The target is a putative NAD(P)H nitroreductase from Paenibacillus.

Target sequence: MSIASIIRERRSIHEFNDKPVDRSLVLQLLNDAVWAPNHGLREPWRFIYAEGEGKARIVNGLLTILDKTKLRDATPEQRQKFEEHLMHVPAYLHVVMPEDPRPNIWQEDLEAVSALIQNFQLLGWEHGLGMLWHTGDYIYNKQYREMVGVQPGEKLVGVIRVGYFDDAPKARPRTSAEQLFTVIDQ

Starting minibinder sequence: MKTYTVYADDYLVAIVDADPKEPFTLETLNADKPLNTEDDLKGKSFVDIFEGNDPVKSIPVSEFQ

In silico complex, binder last:
């Protein structure tokens, strides 16, 4: 497989099958992903990985938060469906960065973390591992951040859902680069 | 009955059961829990309905006004 084909074929995966995710594979992929470009070689990332009983505890905590917001008016049946959906995800990878008070450093750090996350997703796809980079409102929630170990002065950039899958969605088209391309050669 | 997951620009907003033999409509989508336009749809472009990973329908947010 070429890099280009993996870039074009990768999809966000919303539903995972029962095949377990090996933590050592995740670490292997992260060790490659950290070669993302990062200004000043600040390496402005750290990871919090949830699996097994720890994952179940974190999902239950998330559901408690959702019960007061998104699921406030949910029927017991609707609530159960959300719980089952979130519990079925094999693993959650939390990607965290420091929040520098200087706007240009903050911006550069977010760019570096985003490049790392994309590296990780492409590497996962090469190994048949699907992902969803999720940034729901809960990533800003104080209770959620404390539960997973995000410290004051840090941003939870995203929560990557990780697992194997049976089918992938068909691609949606992209606007060709020619339509978004302006040349200044004079 | 099949289970469908409903996303607004990749944010999960509902999970519904529906008969796959019936047309999937806005009425079916809203049957048990109407989408909250302030909380669920603000700043979003599309509501996407999935069967597993298959995006079976995409509805512009403007149709929920």
């Amino acid at each position: 497989m070429s890099i280009a084909s993996i870039i074009r074929e990768r999809r966000s995966i919303h539903e995972f099958n029962d095949k377990p995710v090996d933590r050592s594979l995740v670490l292997q992929l992260l060790n490659d992903a950290v070669w993302a470009p990062n200004h000043g070689l600040r390496e402005p990332w750290r990871f919090i990985y949830a699996e097994g009983e720890g994952k179940a505890r974190i999902v239950n905590g998330l559901l408690t938060i959702l019960d007061k917001t998104k699921l406030r008016d949910a029927t017991p049946e609707q609530r159960q469906k959300f719980e089952e959906h979130l519990m079925h995800v094999p693993a959650y990878l939390h990607v965290v960065m420091p929040e520098d008070p200087r706007p240009n450093i903050w911006q550069e750090d977010l760019e570096a973390v985003s490049a790392l996350i994309q590296n990780f997703q492409l590497l996962g796809w090469e190994h048949g591992l699907g992902m969803l980079w999720h940034t729901g409102d809960y990533i800003y929630n104080k209770q959620y951040r404390e539960m997973v170990g995000v410290q004051p002065g840090e941003k939870l950039v995203g929560v990557i859902r990780v697992g194997y899958f049976d089918d992938a969605p068909k691609a949606r088209p992209r606007t060709s680069a020619e339509q978004l391309f302006t040349v200044i050669d004079q | 009955m099949k289970t469908y997951t409903v996303y607004a620009d990749d944010y999960l907003v509902a999970i519904v059961d529906a008969d796959p033999k019936e047309p999937f409509t806005l009425e079916t989508l809203n049957a048990d829990k109407p989408l909250n336009t302030e909380d669920d749809l603000k700043g979003k472009s599309f509501v996407d309905i999935f069967e597993g990973n298959d995006p079976v329908k995409s509805i512009p947010v403007s149709e929920f006004q």

All structures here are model-generated, and all effects on binding are predicted from them, not measured.

Introduced into the starting binder, Y11F+L12Y gives a lower predicted affinity. Both edits sit on strand 2, where one removes a hydroxyl and the other replaces leucine with a larger aromatic side chain. Neither design can be placed reliably on the target, so contacts cannot explain the drop. The start remains the current lead.

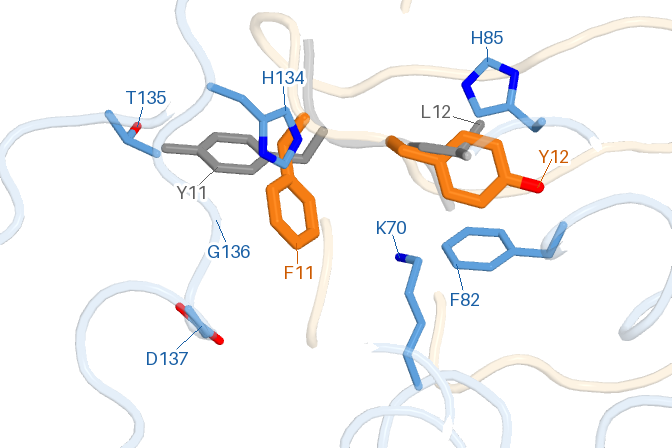
Y11F+L12Y near target K70, F82, H85 and H134, with old side chains in gray, new ones in orange and target residues in blue. In every panel, a dashed line is a polar contact in that particular model; some don't hold up in repeat predictions, and the text doesn't count them.

Predicted affinity for D17P+F50N is essentially unaltered. Proline removes a charge and a backbone NH from strand 2, and asparagine removes a ring from strand 3. With the binding mode still unresolved, the tie says little about either position, and neither edit is kept.

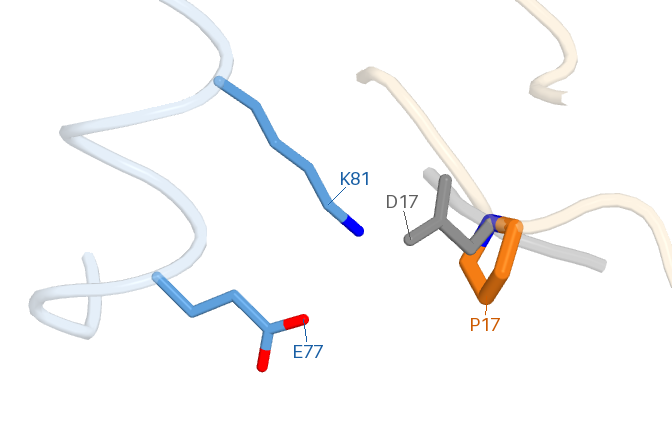
D17P near target E77 and K81.

Introducing L12Y alone is predicted to lower binding, and the edit is dropped. There is again no dependable complex to inspect, but this variant shows that tyrosine at binder position 12 is unfavorable even without Y11F.

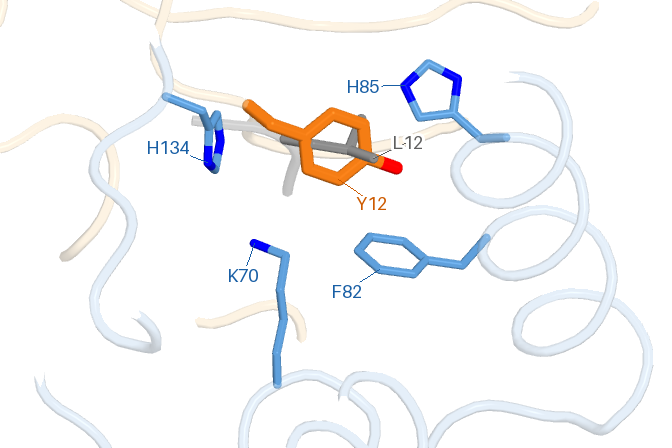
L12Y near target K70, F82, H85 and H134.

Consider Y11D, which improves modelled binding. The binder now adopts a well-defined pose, with D11 on strand 2 forming a salt bridge to target K70. A short carboxylate plausibly anchors the strand beside this lysine in a way that neutral tyrosine cannot. This variant becomes the current lead.

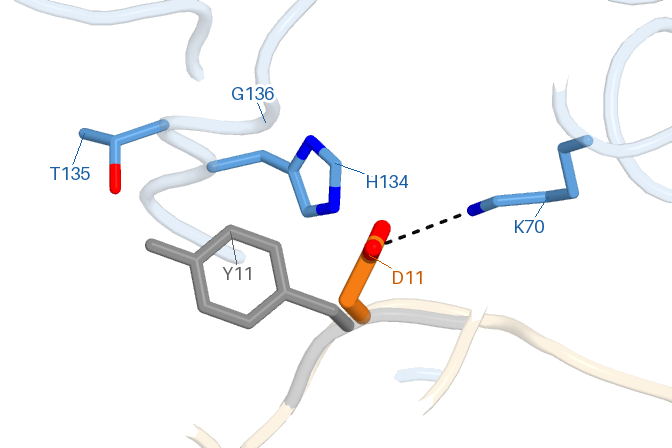
Y11D near target K70, H134, T135 and G136.

The binder bearing A14M+D48Q performs like the current lead in the predictions. Before and after, binder position 14 only grazes target F82, and position 48 on strand 3 only grazes target R172, which may be why the edits matter little. Binder D10 trades a hydrogen bond to target H14 for a backbone hydrogen bond to target H134. The edits are not kept.

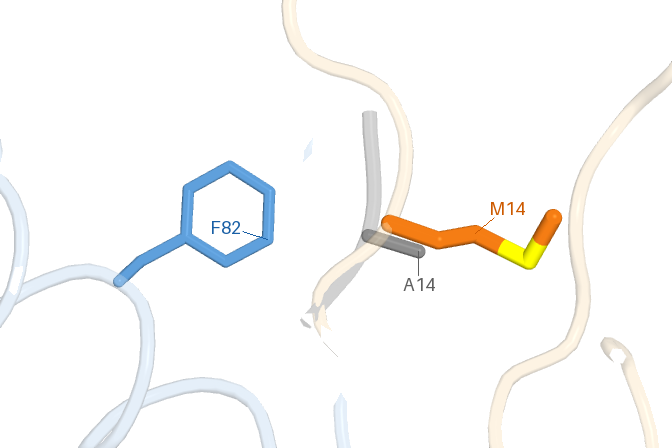
A14M near target F82.

Given D11E+I15Y, the model expects diminished binding. In the current lead, D11 pairs with target K70, and I15 on strand 2 rests against the target's helical residues K81, F82 and H85. The variant has no reliable placement and is set aside. The longer acid or the bulkier ring could be responsible.

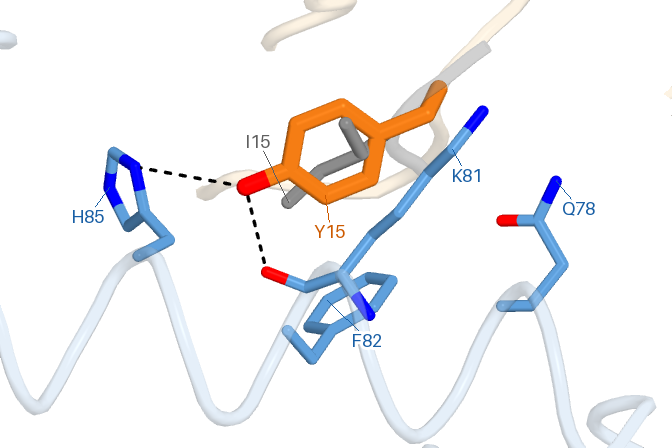
I15Y near target Q78, K81, F82 and H85.

Introduced into the current lead, I15V+K33S gives a compromised predicted affinity. Valine shortens the side chain lying against target K81, F82 and H85, while serine shortens a loop residue that leans on target Q78. The pose becomes uncertain, possibly through lost packing at either site, and the current lead stands.

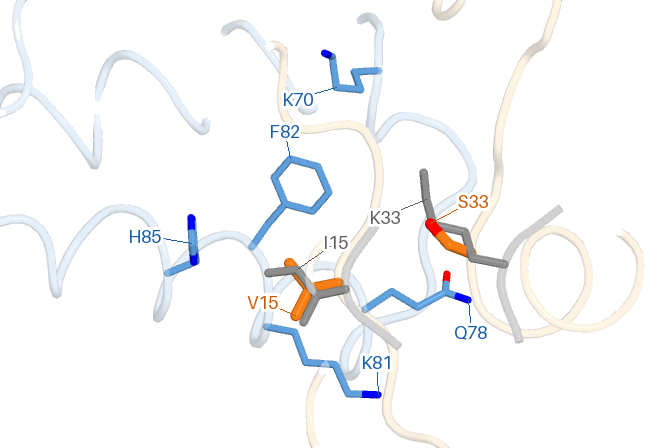
I15V+K33S near target Q78, K81, F82 and H85.

Computed affinity for D17E+D48E is about the same. Binder position 17 loses its salt bridge to target K81, while position 48 goes from a glancing contact to a salt bridge with target R172. Binder D10 also gains a backbone hydrogen bond to target H134. The gains and the loss may offset each other, and neither edit is carried forward.

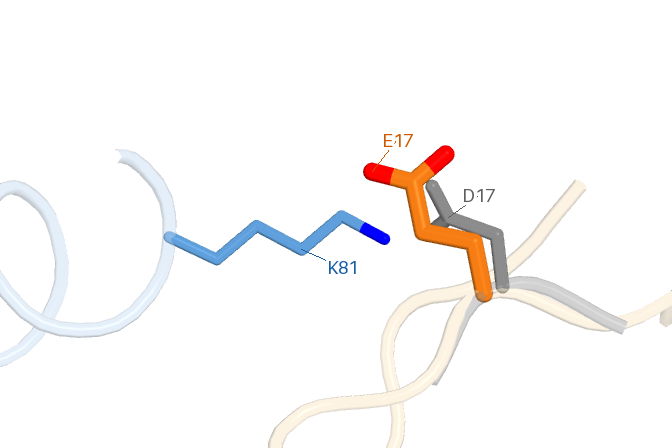
D17E near target K81.

Introducing V13I+P55I is expected to raise binding. The edited residues keep their partners: position 13 brushes target F82, and position 55 on strand 4 sits against target P169. Elsewhere, binder D10 gains packing with target L132, D11 a hydrogen bond to target H134, and I15 a backbone hydrogen bond to target Q78. Isoleucine favors strands, so the pair may seat the sheet better, though neither edit can be credited alone. This variant becomes the current lead.

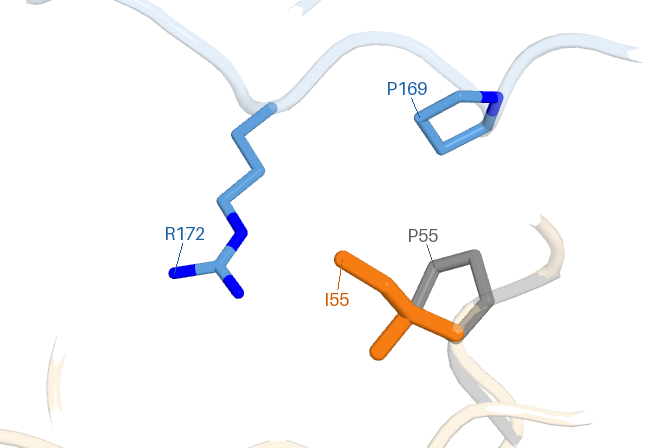
P55I near target P169 and R172.

Consider N36I+D54K, which improves predicted binding by a large margin. Binder loop position 36 shifts its light contact from target R72 to K70. Position 54 on strand 4, previously without a steady partner, now just reaches target D167, where a positive charge may be more welcome than a negative one.

The larger changes are indirect. The backbone hydrogen bond to target K70 passes from binder L12 to I13, and the one to target Q78 passes from binder I15 to K33. K33 also settles against target T75, while binder D39 loses its salt bridge to target R72. This suggests an adjusted fit, although the edited residues' own contacts hardly explain so large a gain. Both edits join the current lead.

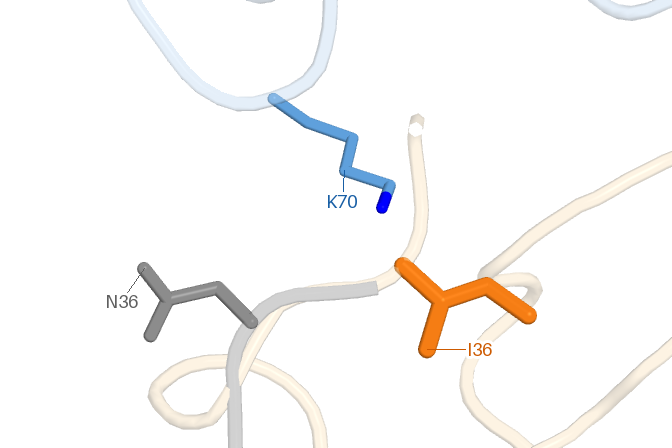
N36I near target K70, with the previous binder laid onto the new pose.

The binder bearing L12G+I15M falls far short of the current lead in predicted binding. L12 had covered target F82 and H85, with I15 on the same patch, and the variant can no longer be positioned with confidence. Glycine removes a nonpolar side chain and tends to loosen strands, while methionine is more flexible than isoleucine. Either could undo the packing, and both are dropped.

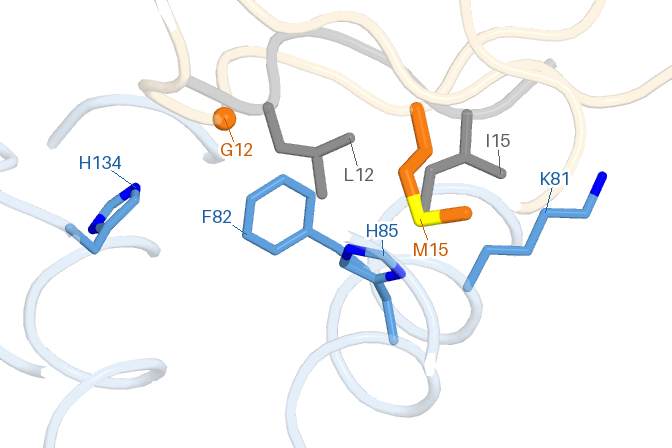
L12G+I15M near target K81, F82, H85 and H134.

Given I13L+D40N, the model expects greatly diminished binding. Binder loop residue D40 had packed against target K70 and formed a salt bridge with it, whereas neutral N40 holds no steady contact. L13 merely skims target F82, and the backbone hydrogen bond to K70 reverts to binder L12. Binder D11 swaps its hydrogen bond to target H134 for a salt bridge to K70, and binder L35 loses its backbone bond to K70 and its packing with F82. The arrangement around the target lysine appears disrupted, and the edits are not kept.

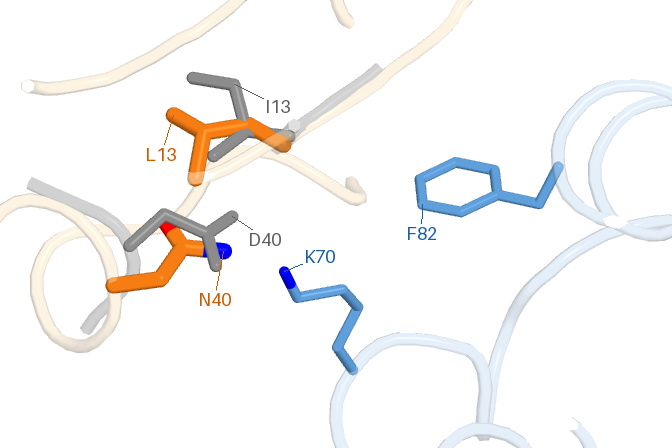
I13L+D40N near target K70 and F82.

Introduced into the binder, D10R+I15Y gives a severely compromised computed affinity. At binder loop position 10, arginine retains the contacts with target L132 and H134 but exchanges the hydrogen bond to target H14 for one to the backbone of target W133. Y15 gains a hydrogen bond to target H85 but no longer lies against F82. Binder D17 loses its salt bridge to target K81, while binder S58 gains a hydrogen bond to target R172. The new bonds apparently do not repay the losses, and the current lead stays.

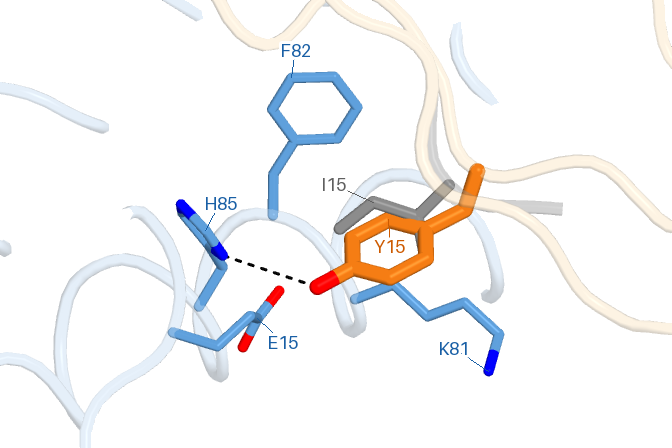
I15Y near target E15, K81, F82 and H85.

Predicted affinity for L12K+G52H is far lower, and the binding mode is unresolved. Lysine puts a charge where leucine had met the rings of target F82 and H85. Histidine adds bulk to a binder loop that had lightly touched target E15 and may need glycine's flexibility. The two effects cannot be separated, and neither edit is retained.

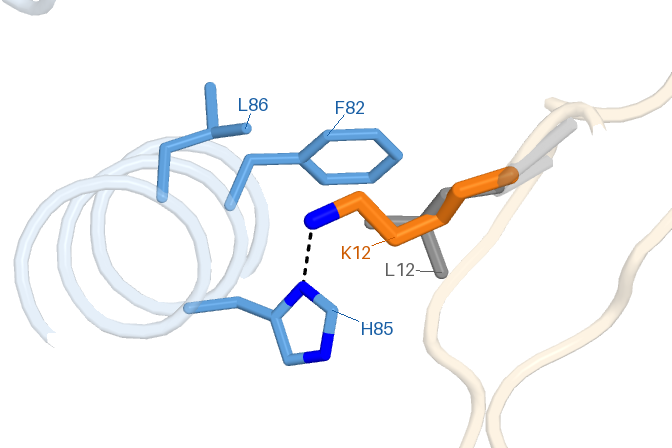
L12K near target F82, H85 and L86.

Introducing D40T is predicted to lower binding sharply. Threonine loses the salt bridge and nearly all contact with target K70. As with I13L+D40N, the backbone bond to K70 slips from binder I13 to L12, and binder L35 loses its backbone bond to K70 and its packing with target F82. This single edit suggests that the acid at position 40 holds the surrounding contacts in place. D40 stays.

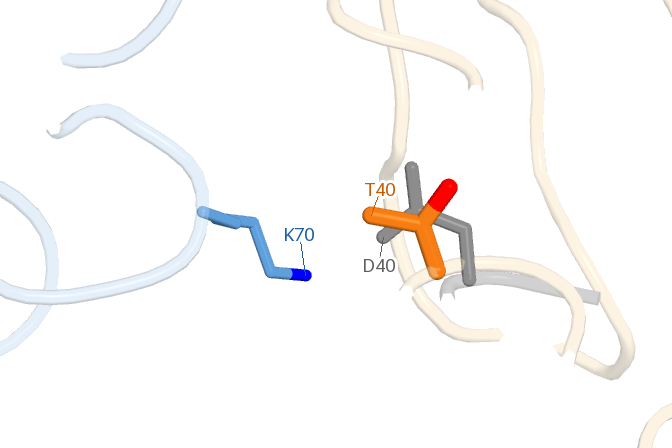
D40T near target K70.

The best design overall carries Y11D+V13I+N36I+D54K+P55I. Its interface is confidently modelled, and it is predicted to bind far better than the start.

Final sequence: MKTYTVYADDDLIAIVDADPKEPFTLETLNADKPLITEDDLKGKSFVDIFEGNKIVKSIPVSEFQ

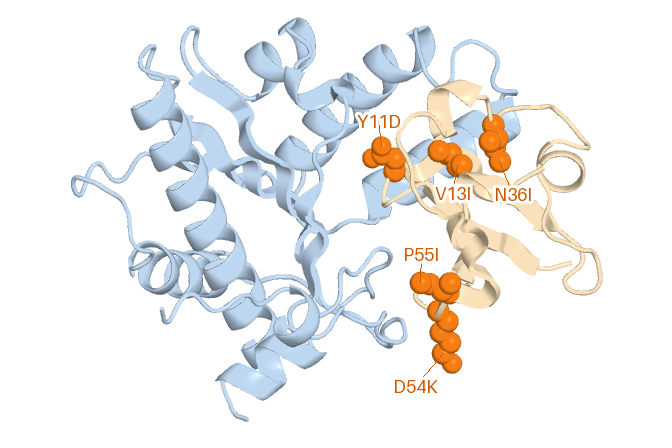
The final complex, with the target in pale blue, the binder in pale orange and side chains that differ from the start as orange spheres.

Against this target, the predictions favor a binder that combines short acids near target K70 with aliphatic packing on the helix bearing K81, F82 and H85. Single edits support aspartate at binder position 40, which pairs with K70, and at position 11, which hydrogen bonds to target H134 in the final design. Binder L12, I15 and L35 supply the nonpolar packing, and I13 and L35 make backbone hydrogen bonds to K70.

Around this core, the modelled interface uses binder Y7, D10 and F50 against target H14, acids at 17 and 48 for target K81 and R172, K33 beside target T75 and Q78, and N53 for hydrogen bonds to the target's loop backbone. Binder I13 with I55, and I36 with K54, are favored as pairs.

The predictions argue against removing the acid at binder position 40 or placing tyrosine at 12. On evidence from paired edits only, they also disfavor glycine or lysine at 12, arginine at 10, and tyrosine, valine or methionine in place of I15.